The target is the [ribosomal protein bS18]-alanine N-acetyltransferase of an Omnitrophica bacterium.

Target sequence: MIVELTREFLDQILALENLCFSEPWTHDAYAAEFMHVYSHTWGWVEEENLVGYLTGWLVFEEFHIANLAVHPDHRRKGIAQTLLDFTLCWAARNEGRVSLLEVRASNEAAIELYRRNGFKSVMTRRNYYSNPVEDALILRKELGVE

Starting minibinder: SEKEIKKLMVRFRLVLARHNVDVPGVDEVAADVFGGDLRNLGEFLDDAAAYVRRELADPPNAAVREVLLDLLEEARELLEEEQ

Predicted structure:
Amino acid sequence: MIVELTREFLDQILALENLCFSEPWTHDAYAAEFMHVYSHTWGWVEEENLVGYLTGWLVFEEFHIANLAVHPDHRRKGIAQTLLDFTLCWAARNEGRVSLLEVRASNEAAIELYRRNGFKSVMTRRNYYSNPVEDALILRKELGVE
Amino acid sequence: SEKEIKKLMVRFRLVLARHNVDVPGVDEVAADVFGGDLRNLGEFLDDAAAYVRRELADPPNAAVREVLLDLLEEARELLEEEQ
Repeated sequence: MIVELTREFLDQILALENLCFSEPWTHDAYAAEFMHVYSHTWGWVEEENLVGYLTGWLVFEEFHIANLAVHPDHRRKGIAQTLLDFTLCWAARNEGRVSLLEVRASNEAAIELYRRNGFKSVMTRRNYYSNPVEDALILRKELGVE
Repeated sequence: SEKEIKKLMVRFRLVLARHNVDVPGVDEVAADVFGGDLRNLGEFLDDAAAYVRRELADPPNAAVREVLLDLLEEARELLEEEQ
């Protein structure tokens, strides 16, 4: 079940962050997200256990996907696709017209997921990431008209 | 316009988050701007630019430093238009 997360899920979000990313956000950084009016996090919750989440920032017509994570033991079950479908639909219903994100050029699985969902590469930023140094793709999708 | 300033502040915070860069005061100024208060934005933009130039001076940071400085410069230009 997808629900918008409150700060009661903060410890579980951070646990997934540490499992999924080499440079996870700090506790204080993620706690701050619950205080920003433009920041929204939706989670796939099974019996109070957070299985995956998407954090997006909606500011006027722009929906920025900041993080998308699924617990490693629950991958290949369509959870990432479902979270993405849900949040893009939500953004479109809340005045979102475009969605944007950044991804490492080598992250083929994420790039394919986003391309299947109508995102297109609109820019490459050379040597944008570190550890290791790598290009970023900037992906953009136009959202439905309301 | 104030709308465009808000969008730039979010883009700036996104780059900071993706690269684990901590610019002092950004969360407070972002909250001020989203509440319609631009009075401290100019000082923040100057302080943030100096901070980014200093803390991201090393060559491996050149790409992210340039992106951050470009965003700060664009925000300054928009702020001057708001006068």

All structures here were predicted, and every effect on binding was judged from those models rather than measured.

The first step was R11E+L14I+F34Y, and predicted binding was far worse than that of the starting design. In the binder's first helix, Arg11 had formed a salt bridge with target Glu62, while Leu14 had rested against target Trp57, His64 and Ala66. Phe34, in the second helix, had met target Val37, Tyr38 and Val59. The variant could not be placed reliably. A glutamate facing Glu62 might turn attraction into repulsion, but no single change could be blamed.

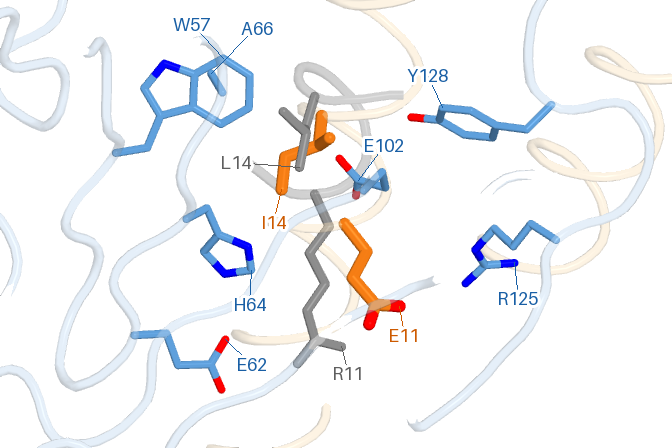
L14I and R11E near target Trp57, Glu62 and His64, with old side chains in gray, new ones in orange and target residues in blue. The close-ups each come from a single predicted structure, whose polar contacts are dashed; the description keeps to bonds found in a majority of the models.

The binder with N20K+F34L+A63S was a predicted hit comparable to the starting design, which remained the current lead. In the loop after the first helix, Lys20 kept asparagine's hydrogen bond to the target's Glu23 backbone and also reached that of Pro24. Ser63, in the fourth helix, bonded to the target's Arg126 backbone. However, the smaller Leu34 retained only target Tyr38, and binder Arg13 lost its salt bridge to target Glu33. Gains and losses may have cancelled.

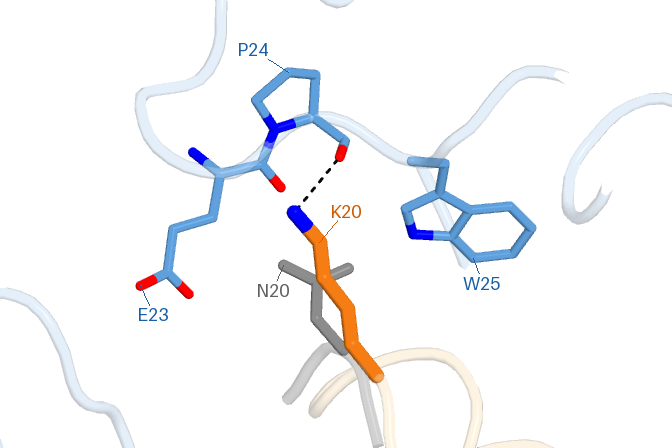
N20K beside target Glu23, Pro24 and Trp25.

Next came R13W+A17M in the first helix, which loosened the binder's modelled hold. Arg13 had paired with target Glu33, hydrogen-bonded to Tyr38 and lain against Tyr38 and Trp57, while the binder's Ala17 had touched target Trp25. No dependable pose emerged. Tryptophan cannot supply arginine's charge, and two bulky replacements may have crowded the site, though their effects were not separated.

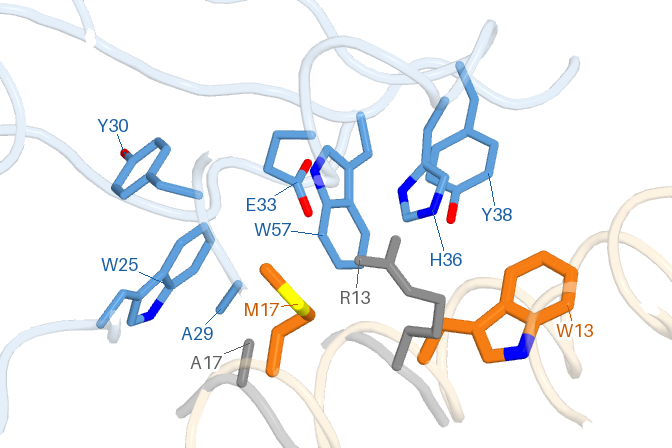
R13W and A17M among target Trp25, Glu33, Tyr38 and Trp57.

After A30I, predicted binding was better than that of the current lead. Ala30, in the second helix, had only grazed target Tyr38, whereas isoleucine reached both His36 and Tyr38. The larger nonpolar side chain probably filled unused space against these rings. Elsewhere, binder Arg18 gained a salt bridge to target Glu102, although binder Asn20 lost its hydrogen bond. This variant became the current lead.

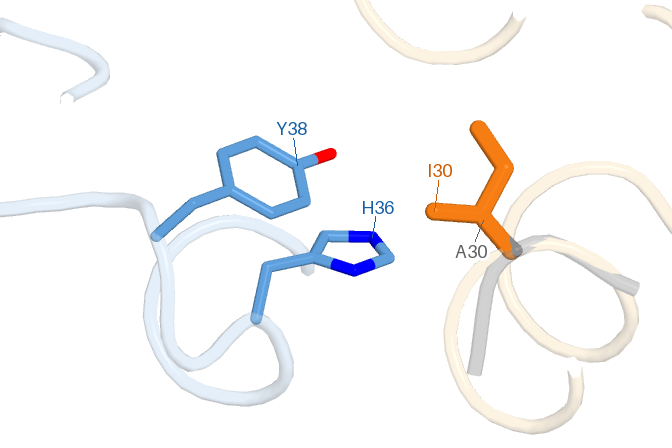
A30I against target His36 and Tyr38.

Adding K3R+N20H gave a stronger predicted hit. Near the start of the first helix, Arg3 did what lysine had done, touching target Phe60 and pairing with Glu61. Asn20 had by now only skimmed the target, but His20 hydrogen-bonded to the Glu23 backbone and nestled against Glu23 and Trp25. A ring that can also donate a hydrogen bond plausibly suited that spot, although neither change was tested alone. Both were carried forward.

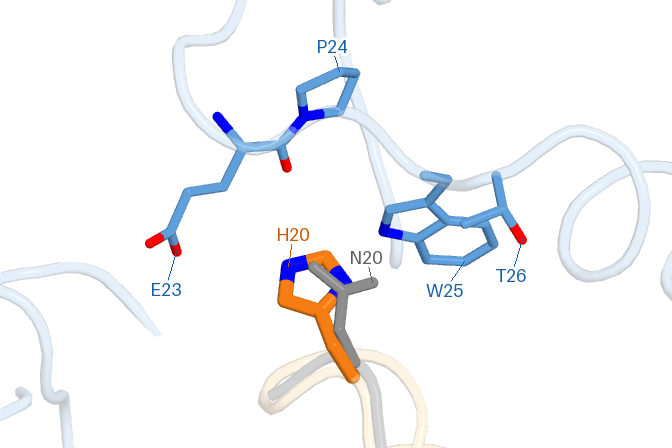
N20H beside target Glu23, Pro24, Trp25 and Thr26.

The change L14M left the computed hold neither tighter nor looser. Methionine preserved leucine's contacts with target Trp57 and His64 but not with Ala66. The site seemed to accept another nonpolar side chain of similar size without rewarding it, and Leu14 stayed.

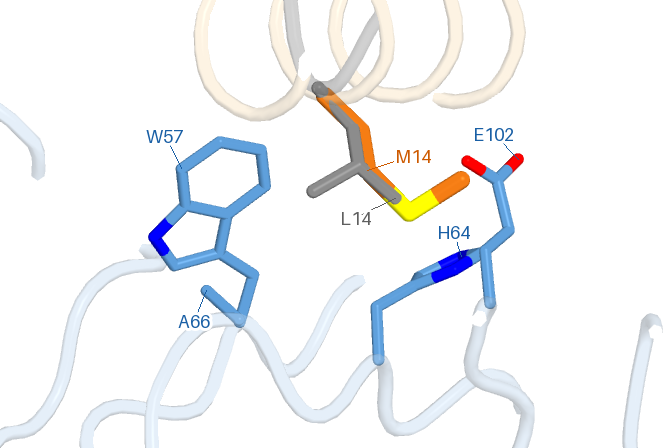
L14M near target Trp57, His64 and Ala66.

With D27N+E55Q+V64A, predicted binding was on par with the current lead. In the second helix, Asn27 matched aspartate, touching target Met35 and His36 and hydrogen-bonding to the latter, so that bond apparently needed no negative charge. Position 55, in the third helix, had no lasting target contact in either form. In the fourth helix, trimming Val64 to alanine left only a glancing touch on target Tyr128. The set was not kept.

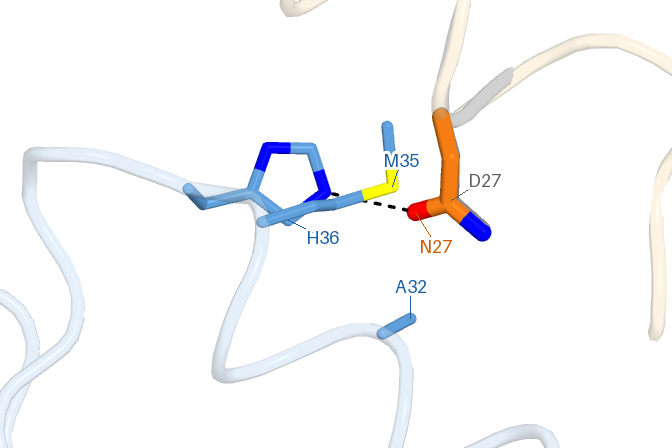
D27N near target Ala32, Met35 and His36.

The binder with I30P was a far weaker predicted hit. Isoleucine's contacts with target His36 and Tyr38 vanished, and proline made no steady ones. Since alanine had been workable here with little contact, lost packing was probably only part of the cost. Proline lacks the backbone NH used in helical hydrogen bonds and may have distorted the second helix.

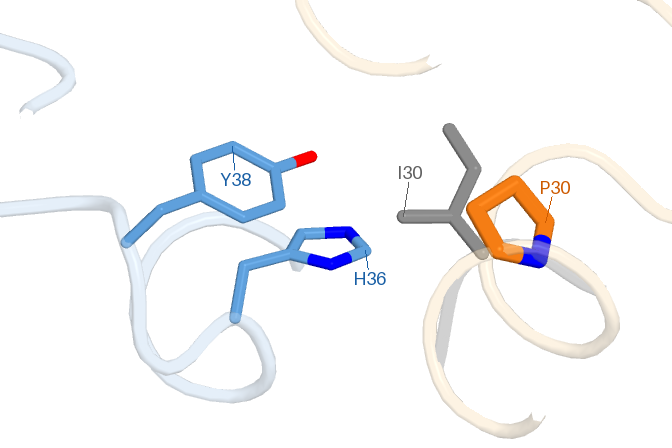
I30P beside target His36 and Tyr38.

The next step, D27N+V64A+L68A, tightened the modelled hold. Again Asn27 kept its contacts with target Met35 and His36, and Ala64 largely withdrew from target Tyr128. Position 68, in the fourth helix, had no steady target contact before or after. The binder's Lys7 and Leu14 even lost some packing, so the contacts did not explain the gain. Comparison with the earlier E55Q combination hinted at an indirect effect of L68A, which was never tested alone. All three changes entered the current lead.

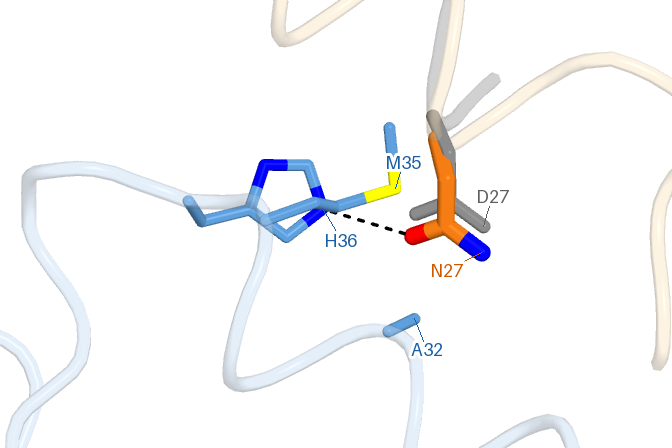
D27N with target Ala32, Met35 and His36.

Predicted binding after V10I was far worse. Isoleucine, in the first helix, met the same target residues as valine: Tyr38, Trp57 and Val59. In the second helix, however, Asn27 lost touch with target Met35 and Ile30 with target His36. Valine may already have filled this hydrophobic site, so that even one extra carbon nudged the neighboring helix away.

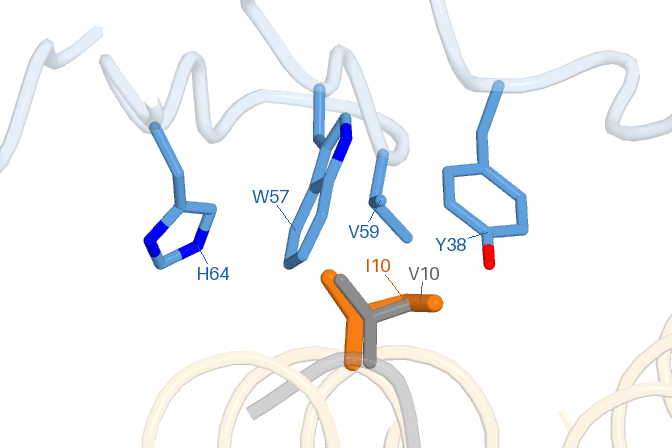
V10I among target Tyr38, Trp57 and Val59.

On its own, L14I produced a predicted hit comparable to the current lead. Leucine had by now touched only target Trp57; isoleucine added His64, and binder Arg18 came against target Tyr128. The added contacts brought no clear benefit, so Leu14 remained. This tolerance suggested that L14I had not been the main problem in the first step, although the surrounding design had since changed.

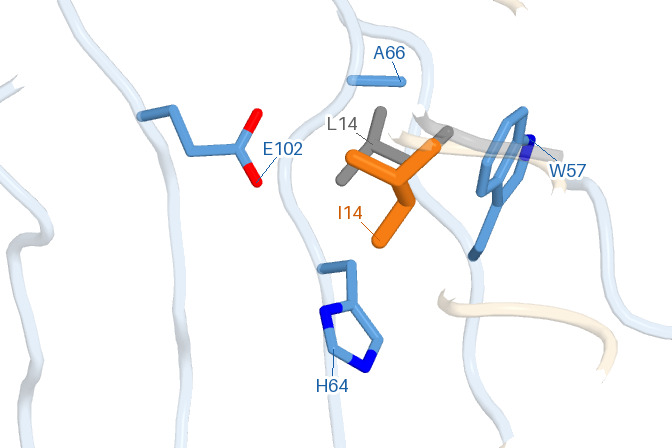
L14I near target Trp57, His64 and Ala66.

The single change F34Y loosened the computed hold. Tyrosine still met target Val37 and Tyr38 but lost phenylalanine's contact with Val59. Its hydroxyl probably fitted poorly in this nonpolar patch, since burying a polar group without a hydrogen-bond partner is costly.

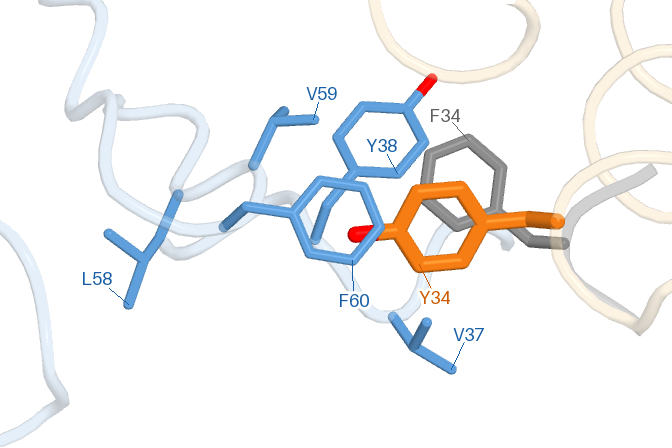
F34Y near target Val37, Tyr38 and Val59.

After V10E+A64L, predicted binding was far worse than that of the current lead. Val10 had sat among target Tyr38, Trp57 and Val59, and Ala64 had just brushed target Tyr128; the variant had no trustworthy pose. Placing a charge in a hydrophobic site was the likelier cause, though a contribution from Leu64 could not be excluded.

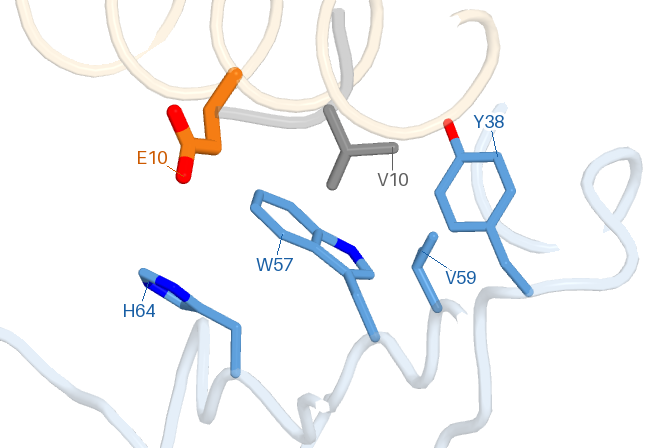
V10E among target Tyr38, Trp57 and Val59.

The binder carrying A63L was a far weaker predicted hit. Ala63 had lain against target Asn127. Leucine met Arg125 and Tyr128 instead, and binder Val67 lost its own contact with Tyr128. Together with the earlier tolerance of serine, albeit in a combination, this suggested that only a small side chain let the fourth helix sit properly against this target loop.

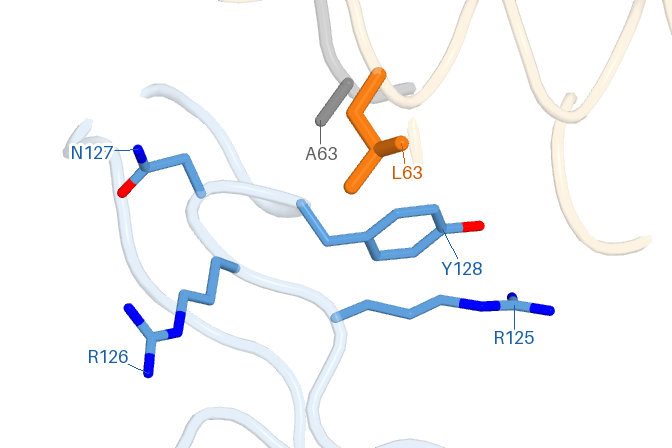
A63L beside target Arg125, Arg126, Asn127 and Tyr128.

With N27H, the modelled hold was essentially unchanged. Histidine kept the contacts with target Met35 and His36, including the hydrogen bond, and also reached Ala32. Aspartate, asparagine and histidine had all made that bond, which seemed to matter more than their size or charge. Asn27 was retained.

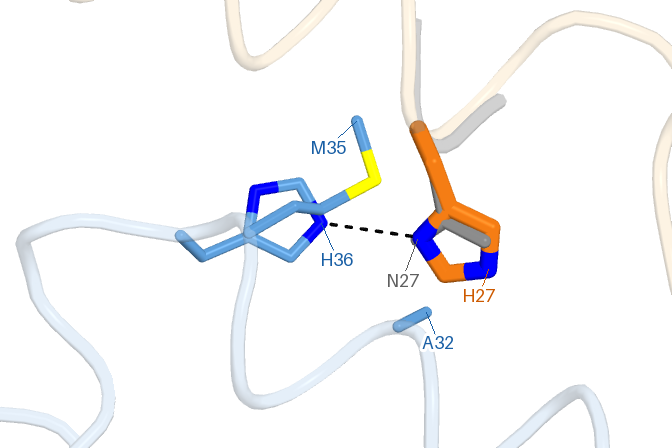
N27H near target Ala32, Met35 and His36.

Predicted binding after N27L+E28K+A64S was far worse. Leu27 still touched target His36 but could not hydrogen-bond to it, and lost Met35. Binder Glu28 had grazed Met35, whereas Lys28 made no lasting contact, and binder Ile30 slipped off His36. Ser64 gained packing and a backbone hydrogen bond with target Tyr128. A weakened anchor for the second helix may have outweighed that gain, but the changes were not separated.

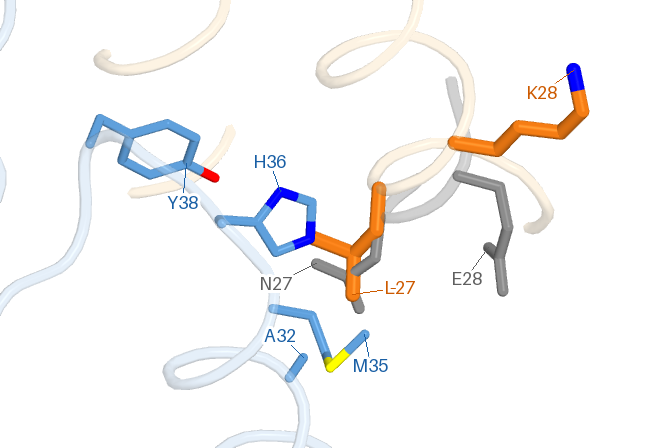
N27L and E28K near target Met35, His36 and Tyr38.

The binder with A17I was a stronger predicted hit and became the current lead. Alanine had touched only target Trp25, while isoleucine spanned Trp25 and Trp57, the latter no longer touched by binder Arg13. Arg13 and the binder's His20 gained hydrogen bonds to the target backbone at Ala29 and Pro24, respectively, and binder Lys7 regained a salt bridge to target Glu62. Isoleucine probably filled a gap between the tryptophans. Methionine had been tried here only alongside R13W, so its own fit remained unknown.

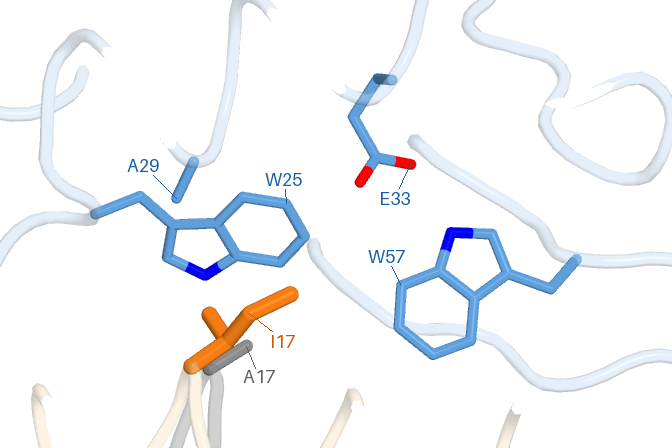
A17I with target Trp25 and Trp57.

The change A31N made the computed hold neither tighter nor looser. In the second helix, alanine had only brushed target Met35 and His36. Asparagine hydrogen-bonded to His36, but binder Asn27 lost contact with Met35. His36 already had a partner in Asn27, so another may have added little, and Ala31 stayed.

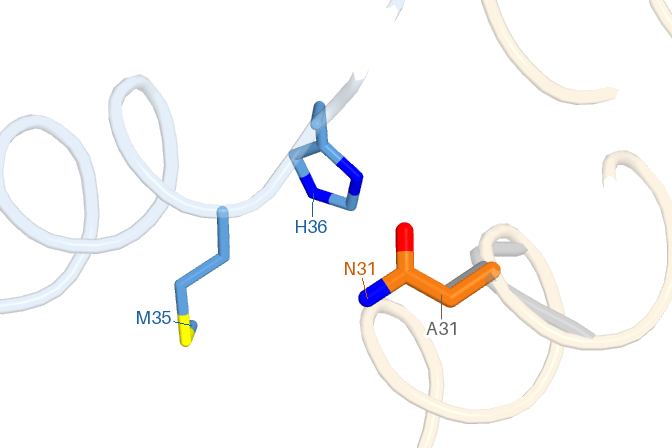
A31N beside target Met35 and His36.

The best design overall carried K3R+A17I+N20H+D27N+A30I+V64A+L68A and was predicted to bind far better than the starting design, with a confidently modelled interface.

Final sequence: SEREIKKLMVRFRLVLIRHHVDVPGVNEVIADVFGGDLRNLGEFLDDAAAYVRRELADPPNAAAREVALDLLEEARELLEEEQ

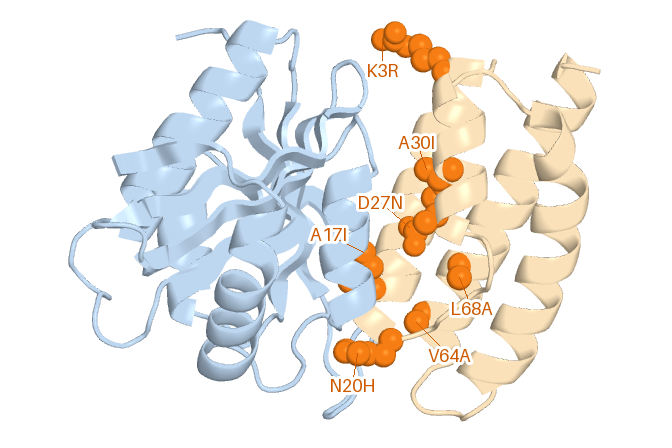
The whole final complex, with the target in pale blue, the binder in pale orange and side chains that differ from the start as orange spheres.

For this target, the predictions favored a closely fitted nonpolar center on the binder's first two helices. That meant valine at 10 against target Tyr38, Trp57 and Val59, isoleucine at 17 against Trp25 and Trp57, isoleucine at 30 against His36 and Tyr38, and phenylalanine at 34 against Val37, Tyr38 and Val59. Position 14 accepted leucine, methionine or isoleucine.

Around that center, the favored models kept positive binder side chains at 3, 7, 11, 13 and 18, facing target Glu33, Glu61, Glu62 and Glu102, though none was tested alone. They also had histidine at 20 by the target's Glu23 and Pro24, a hydrogen-bonding residue at 27 for target His36, and a small residue at 63 that left the binder's Val67 against target Tyr128. Alanines at binder positions 64 and 68 were favored only as part of a combination.

The predictions argued against extra bulk at binder positions 10 and 63, proline at 30 and tyrosine at 34. Less certainly, because these came in combinations, they disfavored negative charge at 10 or 11, loss of Arg13 and a nonpolar residue at 27.